# Editing a minibinder against a MarR family regulator

The target is a MarR family transcriptional regulator from Polynucleobacter: MKTLISLNATGFEYFLFMESKDAVHKKYDISERECFILRVISQSYIRNQKMRVSDVLALKDFASPATLHGIVKSLIKKGNLSVLLDAVDGRVKYLEPTPLTLKMYKEMTKNFMKIGRGN

The starting binder has 64 residues: MSEEKKIAREIASILFKMNDALEFEKIKAGGNKEALKRLEKLEEKFAKLFSAAYRFIREIIENQ

Predicted structure:
């Protein structure tokens, strides 16, 4: 006898996830656009592939370079990203997630693991 | 951390990334009602996939 994986046809956990995610983003003042760009930068950082500002501005499928620059500037101003200048070539600017950003992701992960538990 | 828990966390990371991409496509659609309707139908399917994947992840991590 084969045990089938039970699929949730209603998508209930997704709905709860969306509510939890929105609450964390509101708490940290992060828009949907900023969230996507911040995650791209942070994922690259974790893989030891630091992104340059120029690398982010080249994400043409996401938005214009002007819009992408505005998003990066907003994230730096809010304290979610820090800029690191290359020691050899000061024109090269790297972006890193800050401890504030890492704290936000840890909170999202903890909340994600609680979805569907009673309360 | 066990190997199973590492895999479950990677799957969770992928689900977060997929959701971020979906939400961004809604922003790009703006006021385009036809595009938003298509994205809403896609989101309905994604919600089912997401919920099934979440239960799989939770089972692995919590051994329930």
């Amino acid at each position: 006898m084969k045990t089938l994986i039970s699929l949730n046809a209603t998508g209930f956990e997704y709905f709860l996830f969306m509510e939890s995610k929105d609450a964390v983003h509101k708490k940290y003042d992060i828009s949907e656009r900023e969230c996507f760009i911040l995650r791209v930068i942070s994922q690259s950082y974790i893989r030891n592939q630091k992104m340059r500002v120029s690398d982010v501005l080249a994400l043409k499928d996401f938005a214009s370079p002007a819009t992408l620059h505005g998003i990066v500037k907003s994230l730096i101003k809010k304290g979610n990203l820090s800029v690191l200048l290359d020691a050899v070539d000061g024109r090269v600017k790297y972006l890193e997630p800050t401890p504030l950003t890492l704290k936000m992701y840890k909170e999202m992960t903890k909340n994600f693991m609680k979805i569907g538990r009673g309360n | 951390m066990s190997e199973e828990k590492k895999i479950a966390r990677e799957i969770a990371s992928i689900l977060f990334k997929m959701n971020d991409a979906l939400e961004f496509e809604k922003i790009k659609a703006g006021g385009n009602k036809e595009a938003l309707k298509r994205l809403e139908k896609l989101e309905e399917k994604f919600a089912k996939l997401f919920s099934a994947a979440y239960r799989f992840i939770r089972e692995i991590i919590e051994n329930q």

The site is largely helical, with exposed aromatic rings among charged side chains. The binder's first helix runs past target Phe17, Arg39 and Phe62, and its second covers target Glu13, Tyr14 and Phe112. Nothing here has been measured: the structures and all effects on binding are computed predictions.

1. We begin with isoleucine 27 to leucine, at a first-helix position that only grazes target Arg33. If tested, this variant should come out level with the running best, the starting design. The leucine settles against target Glu32 and Phe62, apparently to little profit, and is not kept.

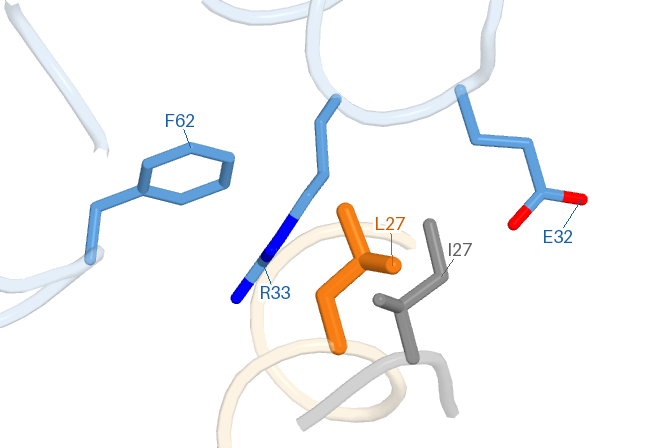
Isoleucine 27 to leucine, with the old side chain gray, the new one orange, and target Glu32, Arg33 and Phe62 blue. The close-ups each come from a single predicted structure, whose polar contacts are dashed; a bond that most other predictions lack is treated as absent in the text.

2. This variant combines phenylalanine 16 to alanine, glutamate 23 to leucine and alanine 47 to leucine. The phenylalanine lies against target Phe17, Arg39 and Phe112, the glutamate near target Glu32, and the alanine against target Tyr14. Applied to the running best, the edits are predicted to disfavor binding strongly. No reliable complex emerges. Removing a large ring or crowding target Tyr14 could be responsible, but the effects cannot be separated.

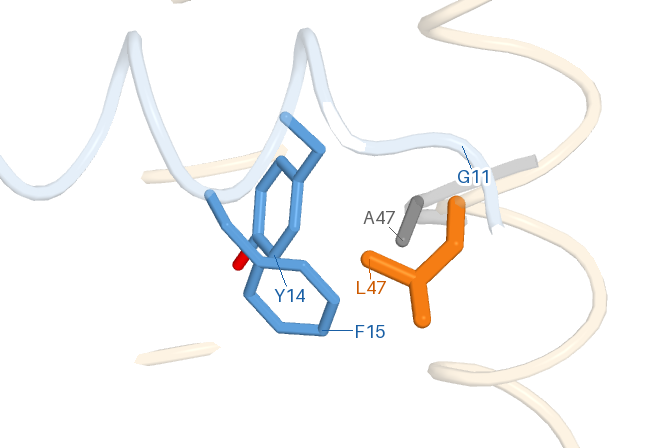
Alanine 47 to leucine, with target Gly11, Tyr14 and Phe15.

3. Phenylalanine 24 to tyrosine adds a hydroxyl to a first-helix ring resting on target Phe62. Probably, it leaves the binder holding on about as tightly. The tyrosine touches target Phe36, Asp61 and Phe62 and hydrogen-bonds to the backbone of the last two, while binder Ile57 leaves target Phe112. The new bonds may only repay the cost of displacing water.

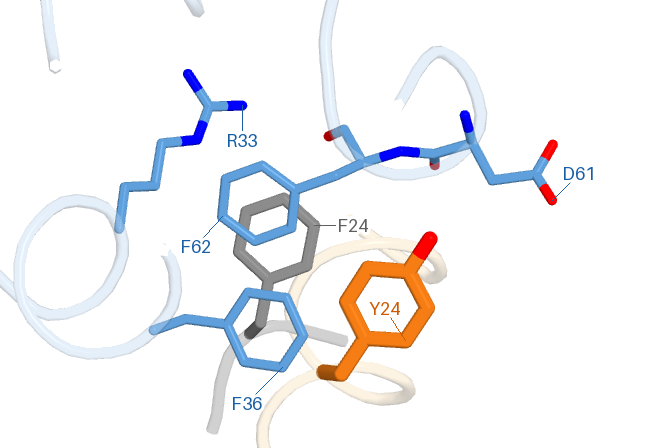
Phenylalanine 24 to tyrosine, with target Arg33, Phe36, Asp61 and Phe62.

4. Lysine 17 to asparagine comes with glutamate 62 to aspartate. The lysine has no steady partner, and the glutamate pairs with target Arg117. At a glance, the prediction seems binding-neutral. The asparagine brushes target Gln43, the shorter aspartate loses the salt bridge, and binder Arg58 gains a possibly compensating hydrogen bond to the backbone of target Met113. The starting design stays.

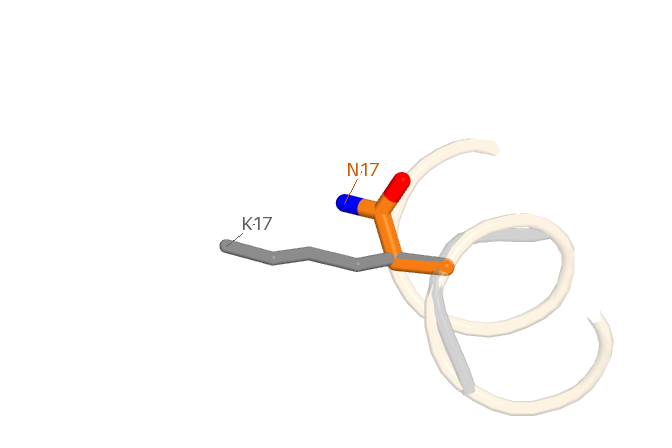
Lysine 17 to asparagine, with no target residue close enough to draw.

5. Glutamate 23 to glutamine accompanies isoleucine 27 to leucine. The glutamate sits near target Glu32, and the isoleucine skims target Arg33. This variant's predicted affinity rises far above the running best, and both edits are carried forward. The glutamine hydrogen-bonds to target Tyr14 and touches target Met18, while the leucine lies along target Glu32 and Arg33. Since the leucine alone is neutral, the glutamine looks decisive, perhaps with its help. An amide plausibly relieves repulsion between the two acids while still making hydrogen bonds.

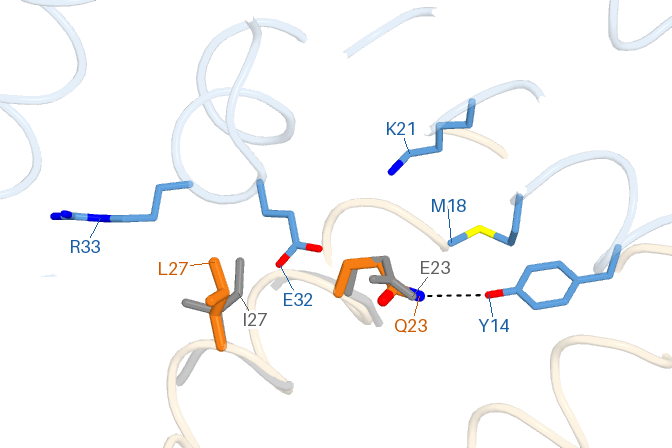
Glutamate 23 to glutamine and isoleucine 27 to leucine, with target Tyr14, Met18, Lys21, Glu32 and Arg33.

6. Next are aspartate 20 to alanine and phenylalanine 24 to lysine. The aspartate now forms salt bridges with target Lys21 and Arg39, and the ring nestles among target Arg33, Phe36 and Phe62. The modelled interaction suffers badly. There is no dependable pose to inspect, but giving up charge pairing and aromatic packing together is a likely cause.

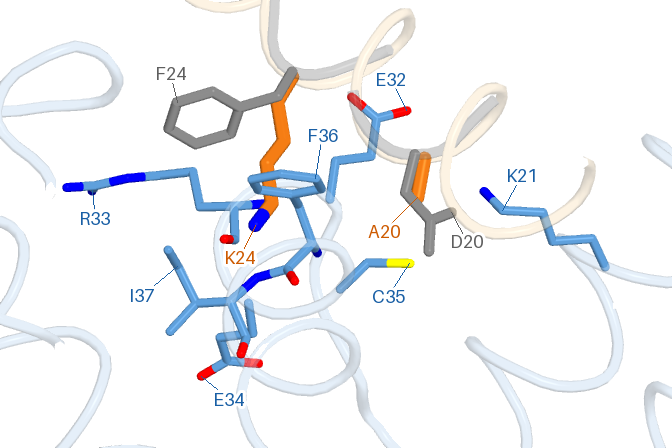
Aspartate 20 to alanine and phenylalanine 24 to lysine, overlaid on the earlier pose with target Lys21 and Glu32 through Ile37.

7. Methionine 18 to arginine changes a first-helix residue with no steady target contact. If tested, it should come out ahead of the running best, so it is kept. The arginine finds no lasting partner either, although binder Phe24 gains target Ala63, binder Lys28 bonds to the backbone of target Phe62, and binder Ile57 leaves target Met113. The effect may be indirect, as the arginine's contacts do not explain it.

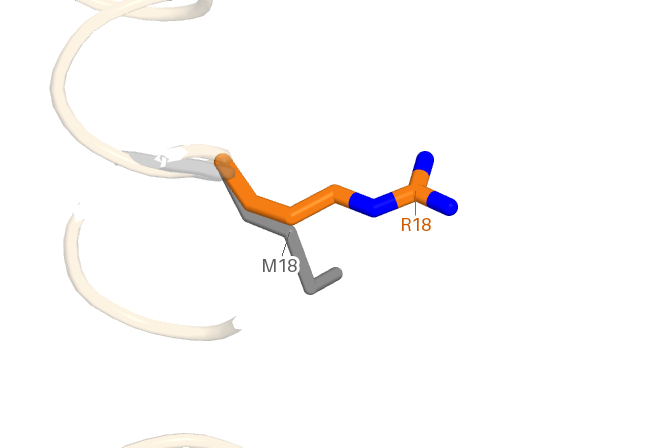
Methionine 18 to arginine, with no target residue close enough to draw.

8. Aspartate 20 to alanine is paired with alanine 21 to serine. Both original residues touch target Phe36, and the aspartate also meets target Cys35 and bridges target Lys21 and Arg39. Applied to the running best, the pair is expected to disfavor binding. The new alanine scarcely reaches target Arg39, and the serine holds no contact. The lost salt bridges are the obvious suspect, though the polar serine may contribute.

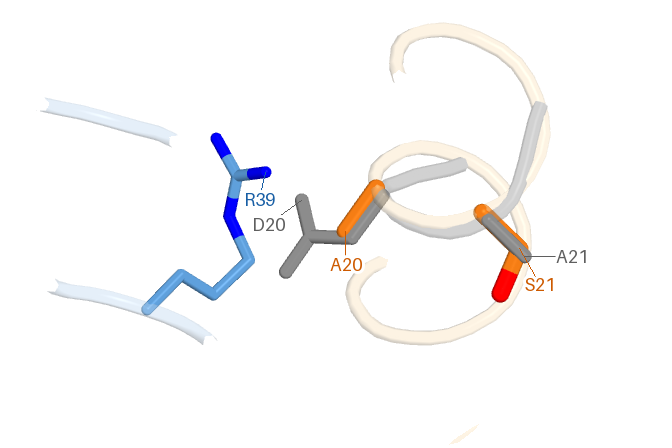
Aspartate 20 to alanine and alanine 21 to serine, with target Arg39.

9. Phenylalanine 24 to lysine, alone, replaces a ring touching target Arg33, Phe36, Phe62 and Ala63. The prediction leaves the binder attached far less tightly. Of those partners the lysine keeps only Phe36, and binder Ser13 and Phe16 let go of target Gln43 and Arg39, respectively. A flexible, charged chain is presumably a poor substitute for a flat ring in this aromatic patch.

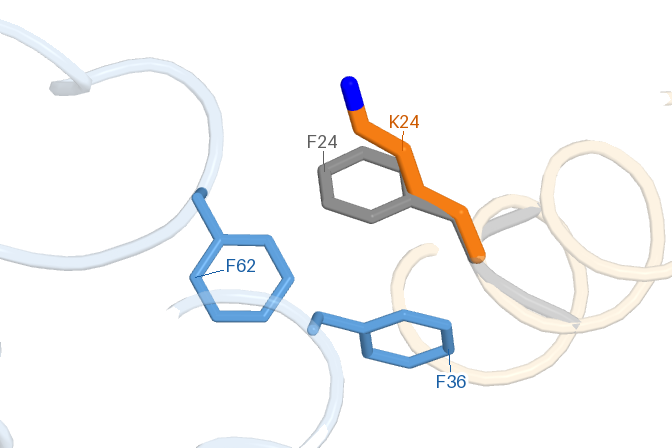
Phenylalanine 24 to lysine, with target Phe36 and Phe62.

10. The second helix takes alanine 53 to glycine, arginine 58 to methionine and isoleucine 61 to valine. The alanine has no steady target contact, the arginine bonds to the backbone of target Ile115 beside target Arg117, and the isoleucine touches target Met113. On a quick look at the prediction, the set seems to help binding, and all three are carried forward. Methionine and valine both rest on target Met113. Trading repulsion between arginines for hydrophobic contact could explain the gain, though no edit is isolated.

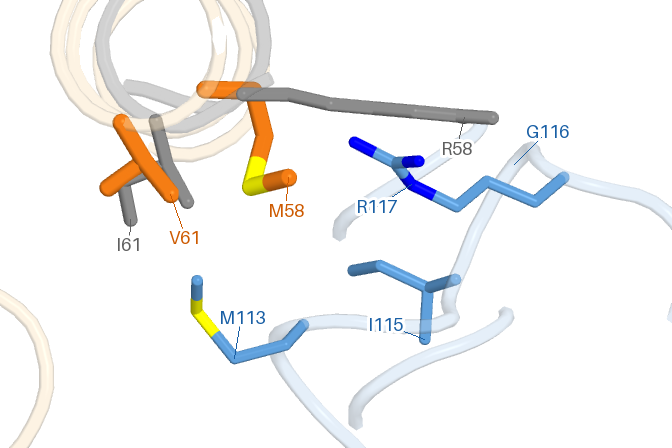
Arginine 58 to methionine and isoleucine 61 to valine, with target Met113, Ile115, Gly116 and Arg117.

11. Lysine 17 to asparagine joins lysine 37 to glutamate. The first lysine now lies against target Arg39 and Gln43, while the second has no regular target partner. Computed affinity sinks far below the running best, and the binder's placement becomes uncertain. Position 17 may matter more than in variant 4, now that it makes contacts, or the charge reversal may be costly.

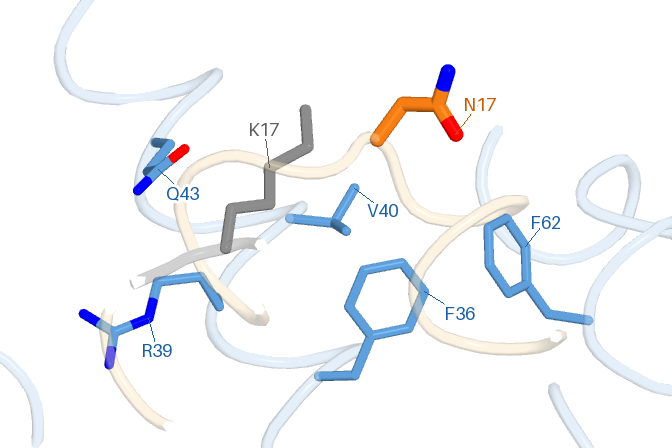
Lysine 17 to asparagine, overlaid on the earlier pose with target Phe36, Arg39, Val40, Gln43 and Phe62.

12. Leucine 27 to phenylalanine enlarges a side chain lying along target Glu32 and Arg33. The predicted interaction suffers greatly. The ring keeps both partners and adds target Phe36, but binder Phe16 and Lys17 lose target Arg39, and binder Ser13 loses its backbone bond to target Gln43. The extra bulk may shift the first helix.

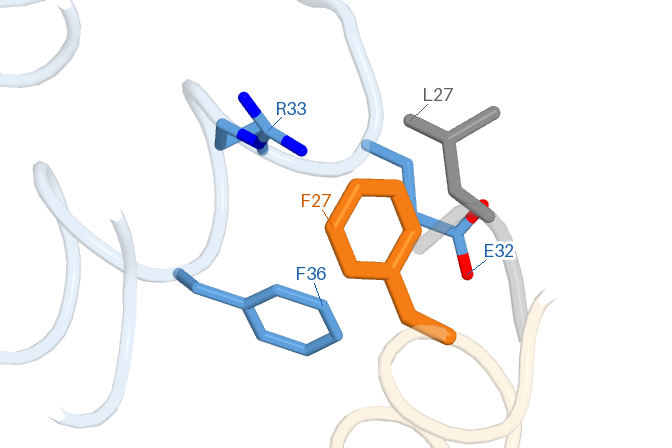
Leucine 27 to phenylalanine, with target Glu32, Arg33 and Phe36.

13. Phenylalanine 24 to lysine comes with glutamate 62 to aspartate. The ring contacts target Arg33, Phe36 and Phe62, and the glutamate pairs with target Arg117. If tested, this variant should fall behind the running best. The aspartate preserves its salt bridge, while the lysine touches target Phe36 and pairs with target Asp61. That new pairing apparently cannot replace the ring's packing.

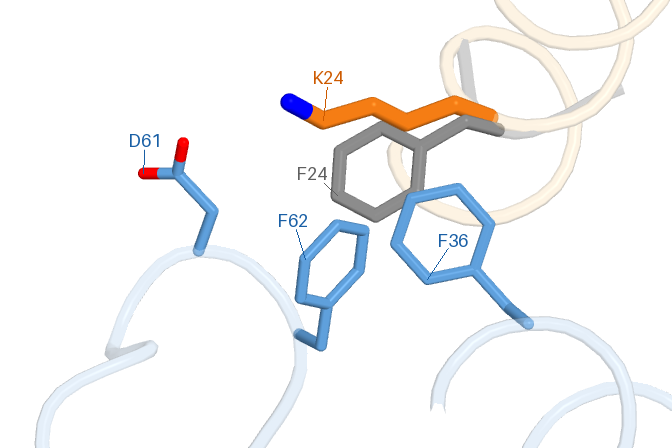
Phenylalanine 24 to lysine, with target Phe36, Asp61 and Phe62.

14. Lysine 17 to asparagine and phenylalanine 24 to lysine replace residues lying on target Arg39 and Gln43 and on the target's Phe36 and Phe62 patch, respectively. Applied to the running best, they are predicted to disfavor binding. The asparagine just reaches target Gln43, the lysine holds only target Phe36, and binder Asp20 loses its bridge to target Lys21. Reduced first-helix packing is the likely cost.

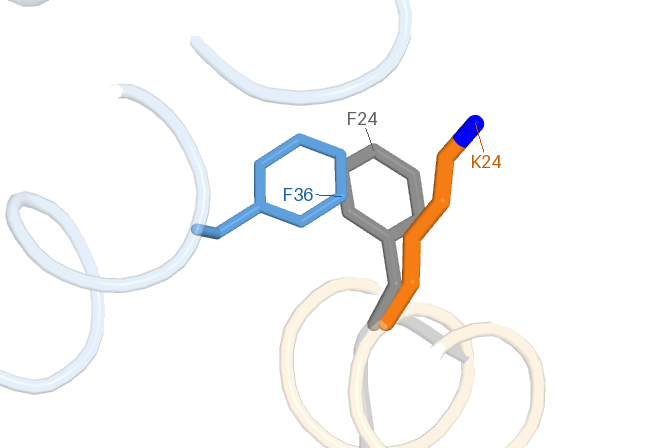
Phenylalanine 24 to lysine, with target Phe36.

15. Here phenylalanine 24 to lysine, at the same aromatic patch, joins glutamate 40 to asparagine, at a second-helix position without steady target contact. The binder is expected to hold on much less tightly. The asparagine stays unengaged, and the lysine reaches target Phe36, Phe62 and Asp61, but binder Phe16 and Lys17 lose target Arg39. Touching the ring's former neighbours seems insufficient to seat the helix.

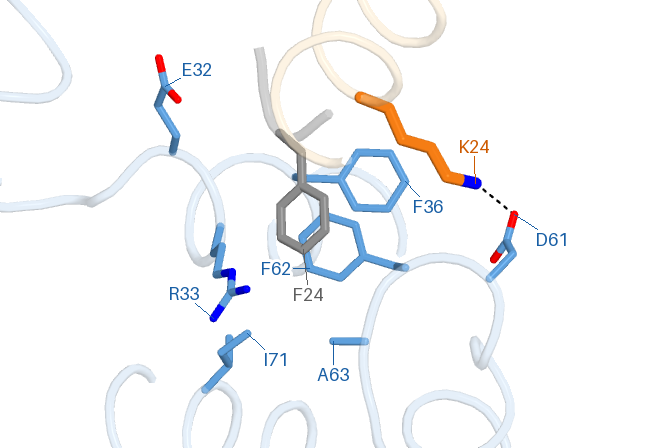
Phenylalanine 24 to lysine, with target Glu32, Arg33, Phe36, Asp61, Phe62, Ala63 and Ile71.

16. Phenylalanine 24 to lysine is now made alone in the current running best, where the ring meets target Arg33, Phe36 and Phe62. In brief, the prediction suggests it hurts binding severely. The lysine touches target Phe36 and bridges to target Asp61, while binder Phe16 and Lys17 again lose target Arg39. This edit thus suffices for a large loss, though the contacts do not explain why variants 13 and 14 suffer less.

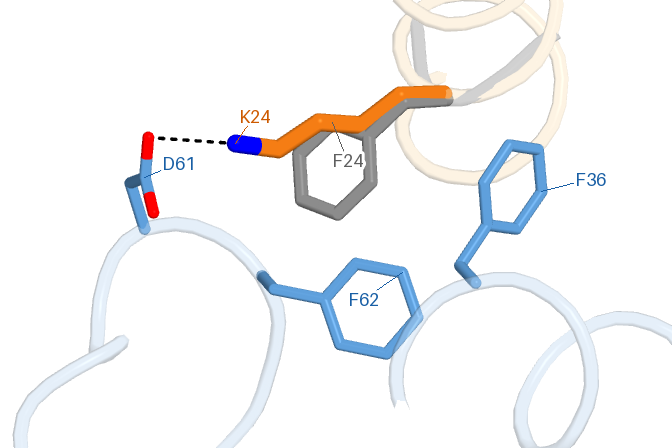
Phenylalanine 24 to lysine, beside target Phe36, Asp61 and Phe62.

17. This variant combines aspartate 20 to alanine, phenylalanine 24 to lysine and glutamate 62 to aspartate. The original aspartate bridges target Lys21 and Arg39, the ring occupies the aromatic patch, and the glutamate pairs with target Arg117. Predicted affinity drops far below the running best. No trustworthy pose results, probably for the same reason as in variant 6, which shares the first two edits.

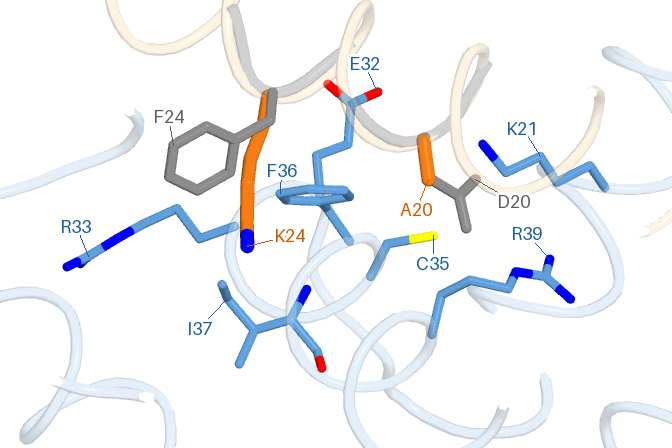
Phenylalanine 24 to lysine and aspartate 20 to alanine, overlaid on the earlier pose with target Lys21, Glu32, Arg33, Cys35, Phe36, Ile37 and Arg39.

The best design overall is variant 10, predicted to bind far better than the start. It carries Arg18, Gln23, Leu27, Gly53, Met58 and Val61: MSEEKKIAREIASILFKRNDALQFEKLKAGGNKEALKRLEKLEEKFAKLFSAGYRFIMEIVENQ

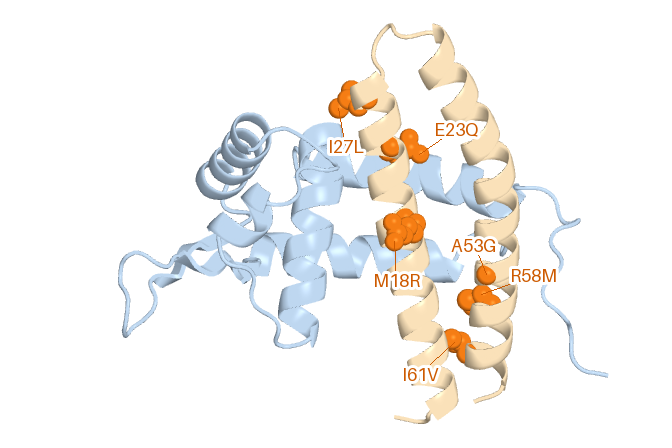
The final complex, with the target pale blue, the binder pale orange, and side chains that differ from the start as orange spheres.

For this target, the predictions favor aromatic packing bordered by compatible charges. On the binder's first helix, they want a ring at 24, phenylalanine or tyrosine, against target Phe36 and Phe62. They prefer a neutral amide to an acid at 23, and leucine to phenylalanine at 27. Arginine at 18 helps for reasons that remain unclear. Combined edits also suggest keeping binder Asp20 for target Lys21 and Arg39, along with binder Phe16, Lys17 and Ala21.

On the second helix, binder Phe46, Phe50 and Tyr54 cover the surface around target Tyr14 and Phe112, and binder Ser51 and Arg55 engage target Glu13, although none of these is varied. Hydrophobic side chains at 58 and 61, facing target Met113, are favored as a set with glycine at 53. The things to avoid are lysine at 24, extra bulk at 27 and, most likely, like charges facing target Glu32 or Arg117.